A tryptophan on a helix, accompanied by two stretches of strand and a loop bearing an arginine, marked the site considered here on a bacterial gamma-butyrobetaine hydroxylase-like N-terminal domain-containing protein.

The target sequence was: MDHFPTKISANRTNRILTIEWDDGHVSQYPFGLLRAACPCASCRGGHEYMRSEPDEEVFEVNLPESPATRMKKLEAVGSYAITIEWEDGHHFGIFNWHYLRKLCPCEICRPSK

The starting binder, an antibody Fv, was: VH: QITLKESGPTLVKPTQTLTLTCTVSGFSLTKVDVHWIRQPPGKALEWLGVIRHNGKKGYNAAFMSRLTITKDNSKNQVVLTMNNMDPVDTATYYCARNQEYFSRIAYWGQGTLVTVSS VL: DIQMTQSPSSLSASVGDRVTITCKASQDVGEQLAWYQQKPGKAPKLLIYDTLQRFTGVPDRFSGSGYGTDFTFTISSLQPEDIATYFCQQYNKVPYTFGQGTKLEIK

Backbone model:
Amino acid sequence: MDHFPTKISANRTNRILTIEWDDGHVSQYPFGLLRAACPCASCRGGHEYMRSEPDEEVFEVNLPESPATRMKKLEAVGSYAITIEWEDGHHFGIFNWHYLRKLCPCEICRPSK
Amino acid sequence: QITLKESGPTLVKPTQTLTLTCTVSGFSLTKVDVHWIRQPPGKALEWLGVIRHNGKKGYNAAFMSRLTITKDNSKNQVVLTMNNMDPVDTATYYCARNQEYFSRIAYWGQGTLVTVSS
Amino acid sequence: DIQMTQSPSSLSASVGDRVTITCKASQDVGEQLAWYQQKPGKAPKLLIYDTLQRFTGVPDRFSGSGYGTDFTFTISSLQPEDIATYFCQQYNKVPYTFGQGTKLEIK
């Protein structure tokens, strides 16, 4: 079942993007995770390697605080996605709602092993 | 075109109840939050409260005892009710909405001046 | 409640001048700080949101900066149509609160 956001916010001090979903779920994404999981063609090695779901390896990446993980701008793209511009100038990733829901790192969405 | 328009009485006597209606067009009340904000003449804006996309409400504690916000999604209407009006409540009353998905308030009605006096 | 202290309360400048207005929050509001323009008898217009992002249709001469408790709004080259009162607003915690305003006049 597809889920749609009802509210999106970013906190630069805590470095967390928060999405409230239409089913009542709340996702919190560290900026390091968002940058590691950028779905754009250049980050994934070209258009033929783009995927609809994040690689499992992105959850294991611990990207440090840097211009590449500082959120500069957050905008909606139509009714389907958000785009994030980072302070290092990277801005090509389009994070659609399905991708973001699969990226949720919480214990419910990604149980610990 | 996104529009919000406040309507209701422009003159209210002390102790009476104010009812203002915000009529919206160009969007669905199920997608956004609608806020009520007032501006006393020559003074700062005051946030009164919000009715969220899902019908949940939030009120400024300073007004909570006499304030009610309701909506009817099918009629495109949000209603402010404020009891026991006093001359200090004289202000221009605005309804406003957020930008879809975000908390920032982006679209305002033109406002309606409500004068409270004998 | 989070108090928003804005300065100066009024300002007079010439066309082409750089104008700077400051806003201080009594508590950390992160980046959830907006700037509005209000002309007499009109509703506020959103200019800047999330501290530094220009809203749709807002000219490049308007900018914002800051984080947490200290914020700055700048008009890089003042134009005649910029005569207005300018307000900051935090939307980090309810109740949302507004600065008292800075009345901007052209010499």

All structures and effects described here were computed from models of the interface, not measured. Heavy- and light-chain residues carry the prefixes H: and L: and are numbered sequentially along each chain, while target residues have no prefix. Each design was made from, and compared with, the best one found up to that point, called the parent sequence.

The first design, L:Q53L, was predicted to bind more weakly than the starting antibody. It replaced a polar amide in CDR-L2 with a hydrophobic side chain. Neither antibody could be placed reliably on the target, so no contact explained the difference, and the change was dropped.

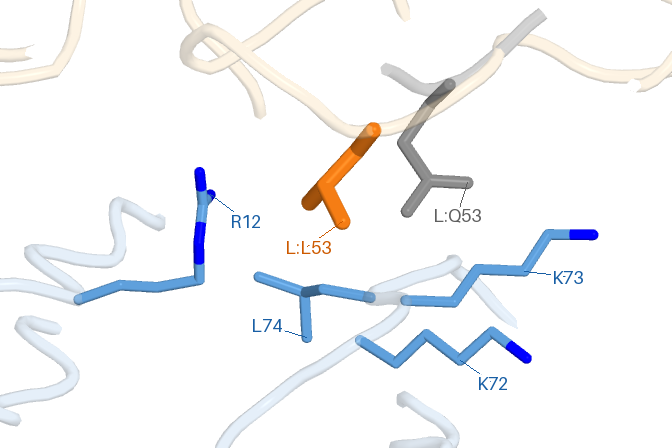
L:Q53L is shown with target Arg12, Lys72, Lys73 and Leu74, with the old side chain in gray, the new one in orange and target residues in blue. Throughout, dashed lines are the polar contacts of just the one model drawn; the discussion ignores those that don't recur across predictions.

With H:E100Q + H:Y101F in CDR-H3, the antibody was predicted to bind more tightly, and this became the parent sequence. A well-defined complex now emerged. H:Phe101 lay against Phe4, Pro5, Ile8, Ser79 and Trp97, and its backbone formed a hydrogen bond with that of Ile8, whereas H:Gln100 only grazed Phe4. A phenyl ring plausibly suited this largely nonpolar patch, although the gain could not be divided between removing a hydroxyl and removing the neighbouring negative charge.

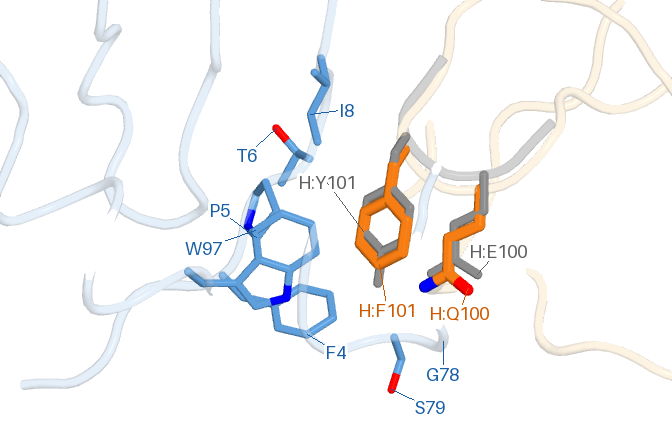
H:E100Q + H:Y101F is shown with target Phe4, Pro5, Ile8, Ser79 and Trp97.

H:H53F, in CDR-H2, tightened predicted binding again and was carried forward. Phenylalanine rested on Thr6, as histidine had, but elsewhere H:Arg52 gained a hydrogen bond to the Thr6 backbone and H:Gln100 gained one to Ser79. The benefit may therefore have come from how the loops settled, since the ring itself found no new partner.

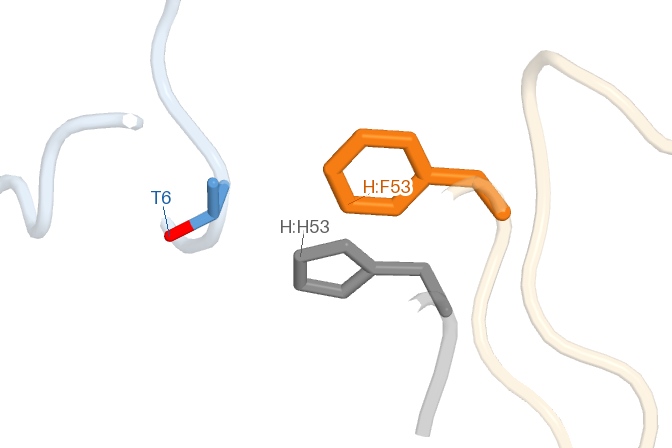
H:H53F is shown beside target Thr6.

The design carrying H:F101D was predicted to bind far more weakly. The parent's ring had lain among Pro5, Ile8, Ser79 and Trp97, and with aspartate there the antibody no longer had a dependable placement. A short carboxylate would cover little of this surface and would be costly to strip of water.

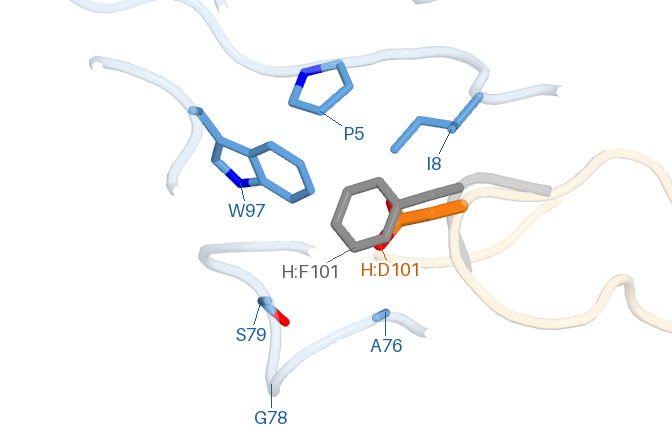
H:F101D is overlaid on the parent's pose among target Pro5, Ile8, Ser79 and Trp97.

Restoring the original tyrosine through H:F101Y weakened predicted binding. The ring still met Pro5, Ile8 and Trp97, now also touched Ala76, and kept its backbone bond to Ile8. H:Tyr101 formed a hydrogen bond to the Ser79 backbone and L:Tyr49 formed one to Glu75, while the bond from H:Gln100 to Ser79 disappeared. This reversal showed that phenylalanine was preferred in its own right, perhaps because the new bonds did not repay the cost of accommodating a hydroxyl.

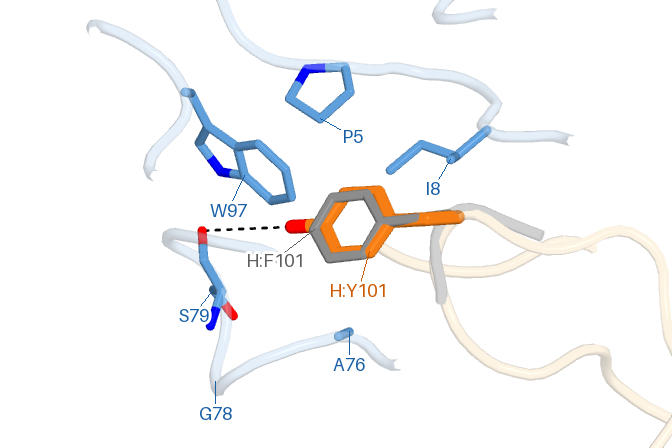
H:F101Y is shown with target Pro5, Ile8, Ala76, Ser79 and Trp97.

H:F53T left predicted binding about the same, and the parent sequence was retained. The smaller threonine made only marginal contact with Thr6, and the hydrogen bonds from H:Arg52 to Thr6 and from H:Gln100 to Ser79 were lost. H:Asp33 gained a salt bridge with Lys7, although that lysine also came near the positive charge of H:Arg52. These shifts appeared to cancel, suggesting that an aromatic ring was not essential here.

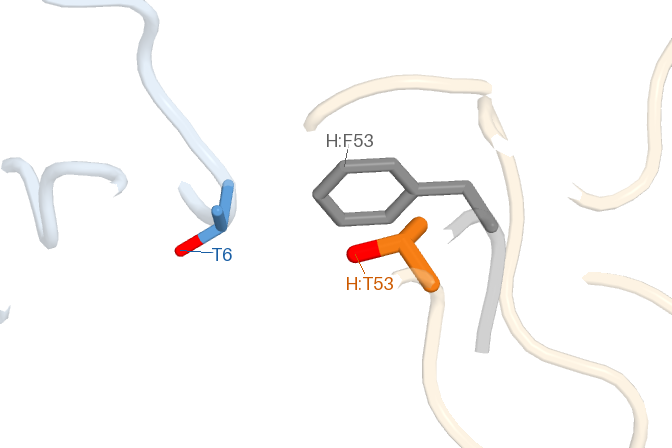
H:F53T is shown next to target Thr6.

After L:L52D in CDR-L2, the antibody was predicted to bind far more tightly, and the design became the new parent sequence. Leucine had made no consistent contact with the target, whereas aspartate formed a salt bridge with Arg12. The likely explanation was that an idle hydrophobic side chain had given way to a carboxylate within reach of the arginine's positive guanidinium group.

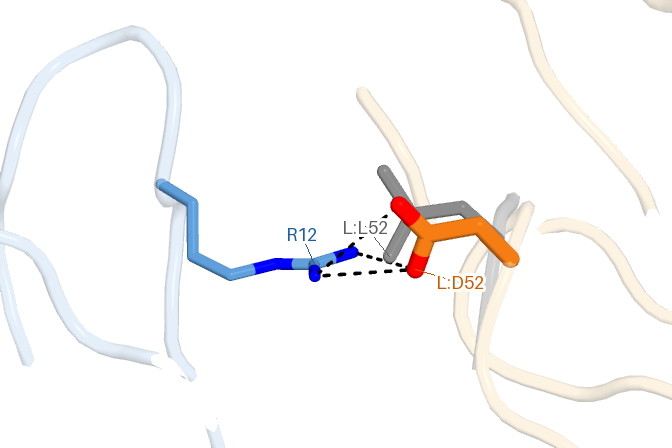
L:L52D is shown with target Arg12.

Much weaker binding was predicted for H:F102L in CDR-H3. In the parent, H:Phe102 pressed against Ile8 and Leu74, spanning the two stretches of strand, but the leucine variant gave no trustworthy complex. Since leucine is also hydrophobic, the position seemed to depend on the reach or flat shape of the ring.

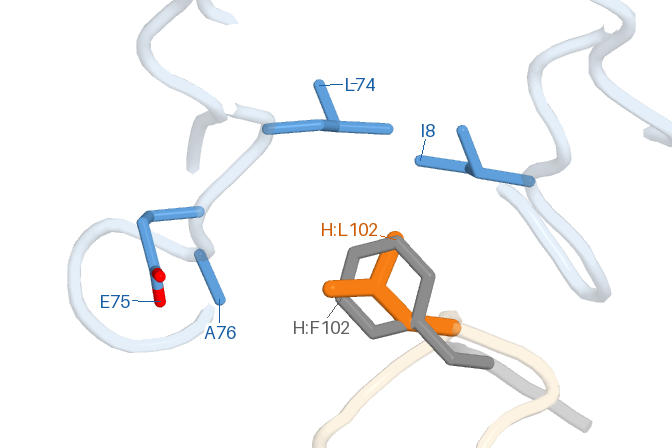
H:F102L is shown with target Ile8, Leu74, Glu75 and Ala76.

The CDR-L1 change L:E31L caused a large fall in predicted binding. Glutamate had lain along Asn11 and Arg12, forming both a salt bridge with the arginine and a hydrogen bond to its backbone. Leucine still touched Arg12 but could supply neither polar interaction, and the framework residue L:Tyr67 lost its hydrogen bond to Asn11. Nonpolar contact alone was apparently a poor match for this loop.

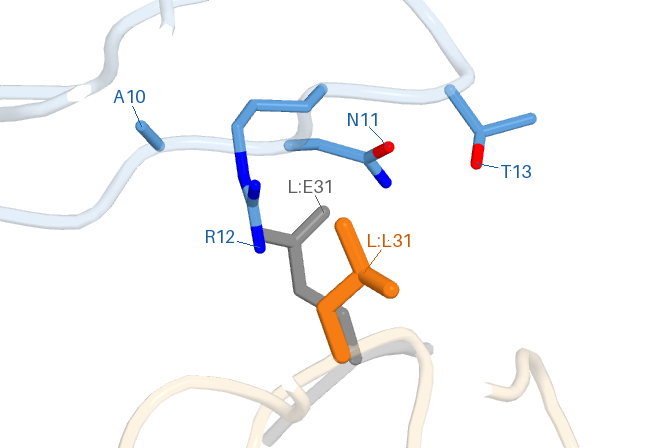
L:E31L is shown with target Ala10, Asn11, Arg12 and Thr13.

The combination H:F102V + L:E31T was predicted to bind far more weakly. It removed both the ring that met Ile8 and Leu74 and a carboxylate that paired with Arg12, leaving short, branched side chains in their place. No reliable arrangement of the complex remained, and the loss could not be assigned to either change alone.

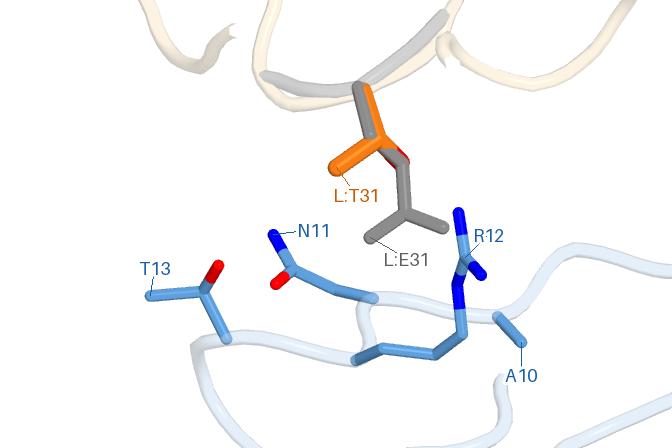
L:E31T is overlaid on the parent's pose beside target Ala10, Asn11, Arg12 and Thr13.

With L:E31W, modelled binding was much weaker than the parent's. The large indole spread over Ala10, Arg12, Met71 and Lys72, while H:Phe102 reached Ala76 and L:Tyr49 formed a hydrogen bond to Glu75. However, glutamate's salt bridge and hydrogen bond with Arg12 were gone. As with leucine, packing did not seem to substitute for matching the arginine's charge.

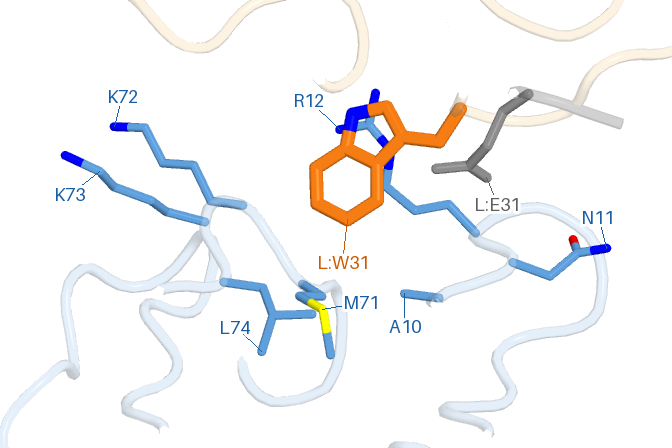
L:E31W is shown with target Ala10, Arg12, Met71 and Lys72.

H:F101H gave a design predicted to bind far more weakly. In this parent, H:Phe101 was surrounded by Phe4, Pro5, Ile8, Ala76, Ser79 and Trp97, whereas the histidine variant could not be positioned with confidence. Imidazole is aromatic but smaller and more polar than a phenyl ring, which probably made it ill suited to these neighbours.

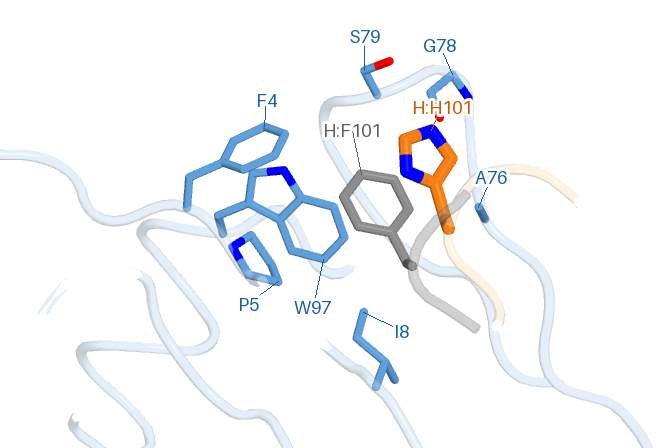
H:F101H is overlaid on the parent's pose among target Phe4, Pro5, Ile8, Ala76, Ser79 and Trp97.

For H:S103R + L:D52G, predicted binding dropped sharply, and the placement of the antibody became uncertain. H:Ser103 in CDR-H3 had only brushed Lys7, so an arginine there may have brought bulk and a repelling charge near the lysine. Glycine meanwhile removed the carboxylate with which L:Asp52 had engaged Arg12. Either change, or both, could have been responsible.

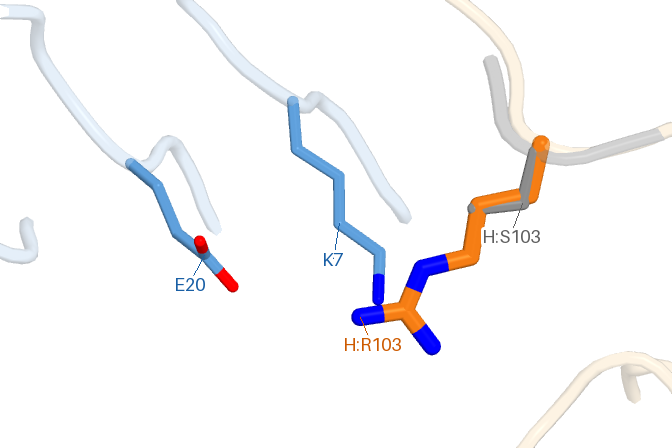
H:S103R is overlaid on the parent's pose near target Lys7 and Glu20.

The design with H:Q100R + L:Q53I was expected to bind much more weakly. H:Arg100 kept only a faint contact with Ser79, where glutamine had made a hydrogen bond. L:Gln53 had skimmed Arg12, Lys72 and Lys73, while its replacement settled against Lys73, and L:Tyr67 lost its bond to Asn11. The missing hydrogen bonds may have outweighed the added packing, but the two changes were not separated.

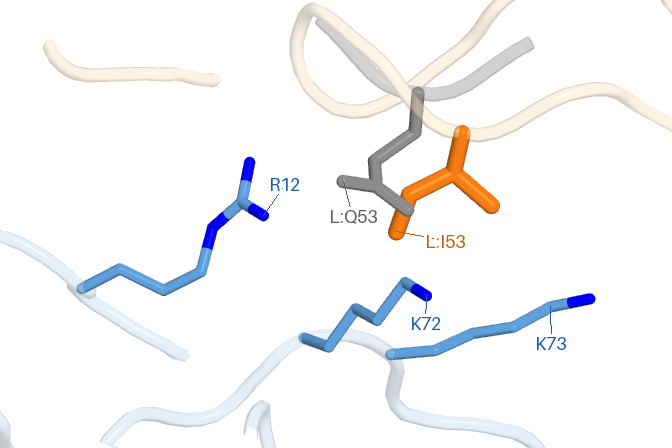
L:Q53I is shown with target Arg12, Lys72 and Lys73.

H:F101V greatly weakened predicted binding. Valine preserved the backbone hydrogen bond to Ile8 and still touched Ile8 and Trp97, but it no longer reached Phe4, Pro5, Ala76 or Ser79. H:Gln100 traded its bond to Ser79 for contact with Ala76, and H:Phe102 picked up Glu75 and Ala76. The backbone bond and these adjustments apparently could not compensate for a side chain too small to cover the patch.

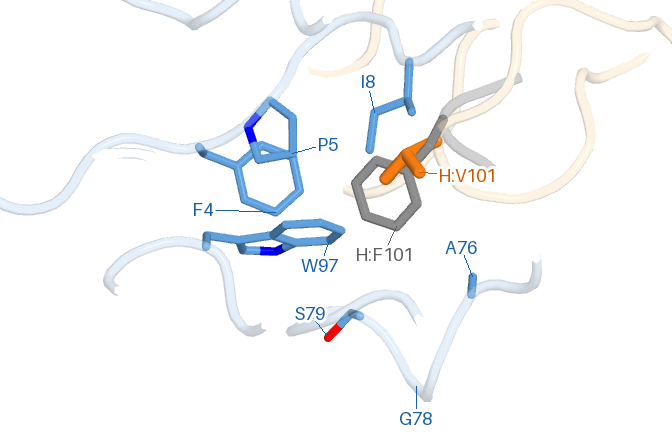
H:F101V is shown with target Phe4, Pro5, Ile8, Ala76, Ser79 and Trp97.

When H:F53Q + H:F102Y was introduced, the antibody was predicted to bind far more weakly. H:Gln53 stayed against Thr6, but H:Tyr102 formed a hydrogen bond to the Ala76 backbone in place of the earlier packing with Ile8 and Leu74. H:Asp33 gained a salt bridge with Lys7, while H:Arg52 and H:Gln100 lost their hydrogen bonds and H:Phe101 lost contact with Phe4. The hydroxyl may have drawn the ring off its nonpolar partners, although a contribution from the glutamine could not be excluded.

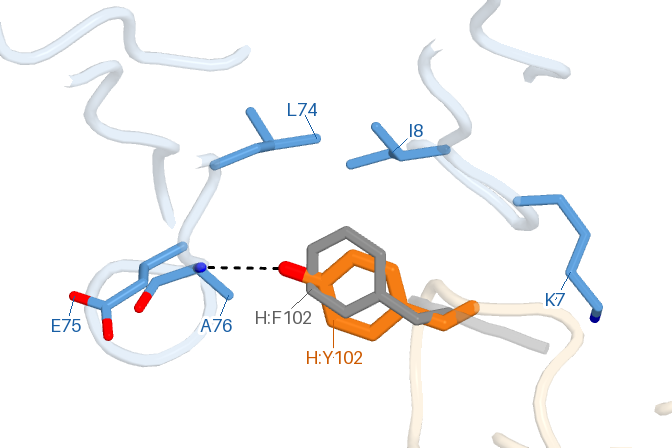
H:F102Y is shown with target Lys7, Ile8, Leu74, Glu75 and Ala76.

The best design overall thus carried H:H53F + H:E100Q + H:Y101F + L:L52D. It was predicted to bind far more tightly than the starting antibody, and its interface was modelled with confidence.

Its sequence was: VH: QITLKESGPTLVKPTQTLTLTCTVSGFSLTKVDVHWIRQPPGKALEWLGVIRFNGKKGYNAAFMSRLTITKDNSKNQVVLTMNNMDPVDTATYYCARNQQFFSRIAYWGQGTLVTVSS VL: DIQMTQSPSSLSASVGDRVTITCKASQDVGEQLAWYQQKPGKAPKLLIYDTDQRFTGVPDRFSGSGYGTDFTFTISSLQPEDIATYFCQQYNKVPYTFGQGTKLEIK

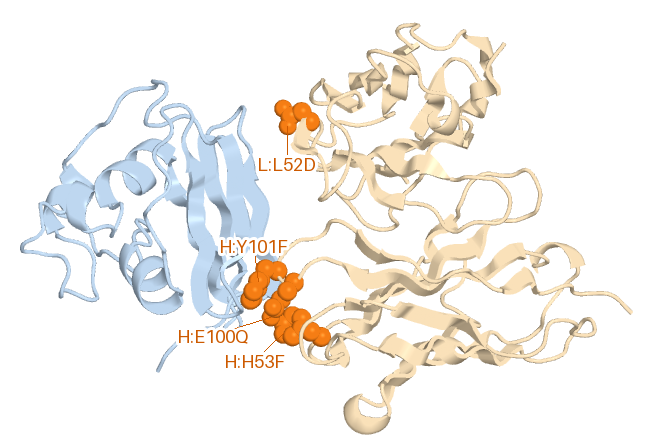
The whole final complex is shown with the target in pale blue, the binder in pale orange and the side chains that differ from the start as orange spheres.

Taken together, the predictions favored a binder that offered nonpolar rings to one part of the site and negative charge to another. The rings came from CDR-H3, where H:Phe101 covered the patch around Pro5, Ile8 and Trp97 while pairing its backbone with Ile8, and H:Phe102 spanned Ile8 and Leu74. The charge came from L:Glu31 and L:Asp52, both paired with Arg12, supported by a backbone hydrogen bond between L:Asp50 and Arg12 and by L:Tyr67 against Asn11 and Thr13. Hydrogen bonds from H:Gln100 to Ser79 and from H:Arg52 to the Thr6 backbone completed the interface, along with H:Phe53, which was preferred to histidine but could give way to threonine.

The predictions argued against smaller, more polar or charged replacements for H:Phe101, against even a hydrophobic leucine for H:Phe102, and against giving up an acid near Arg12 in exchange for more packing. Arginine in place of H:Gln100 or H:Ser103 was also suspect, though each was tested only alongside another change.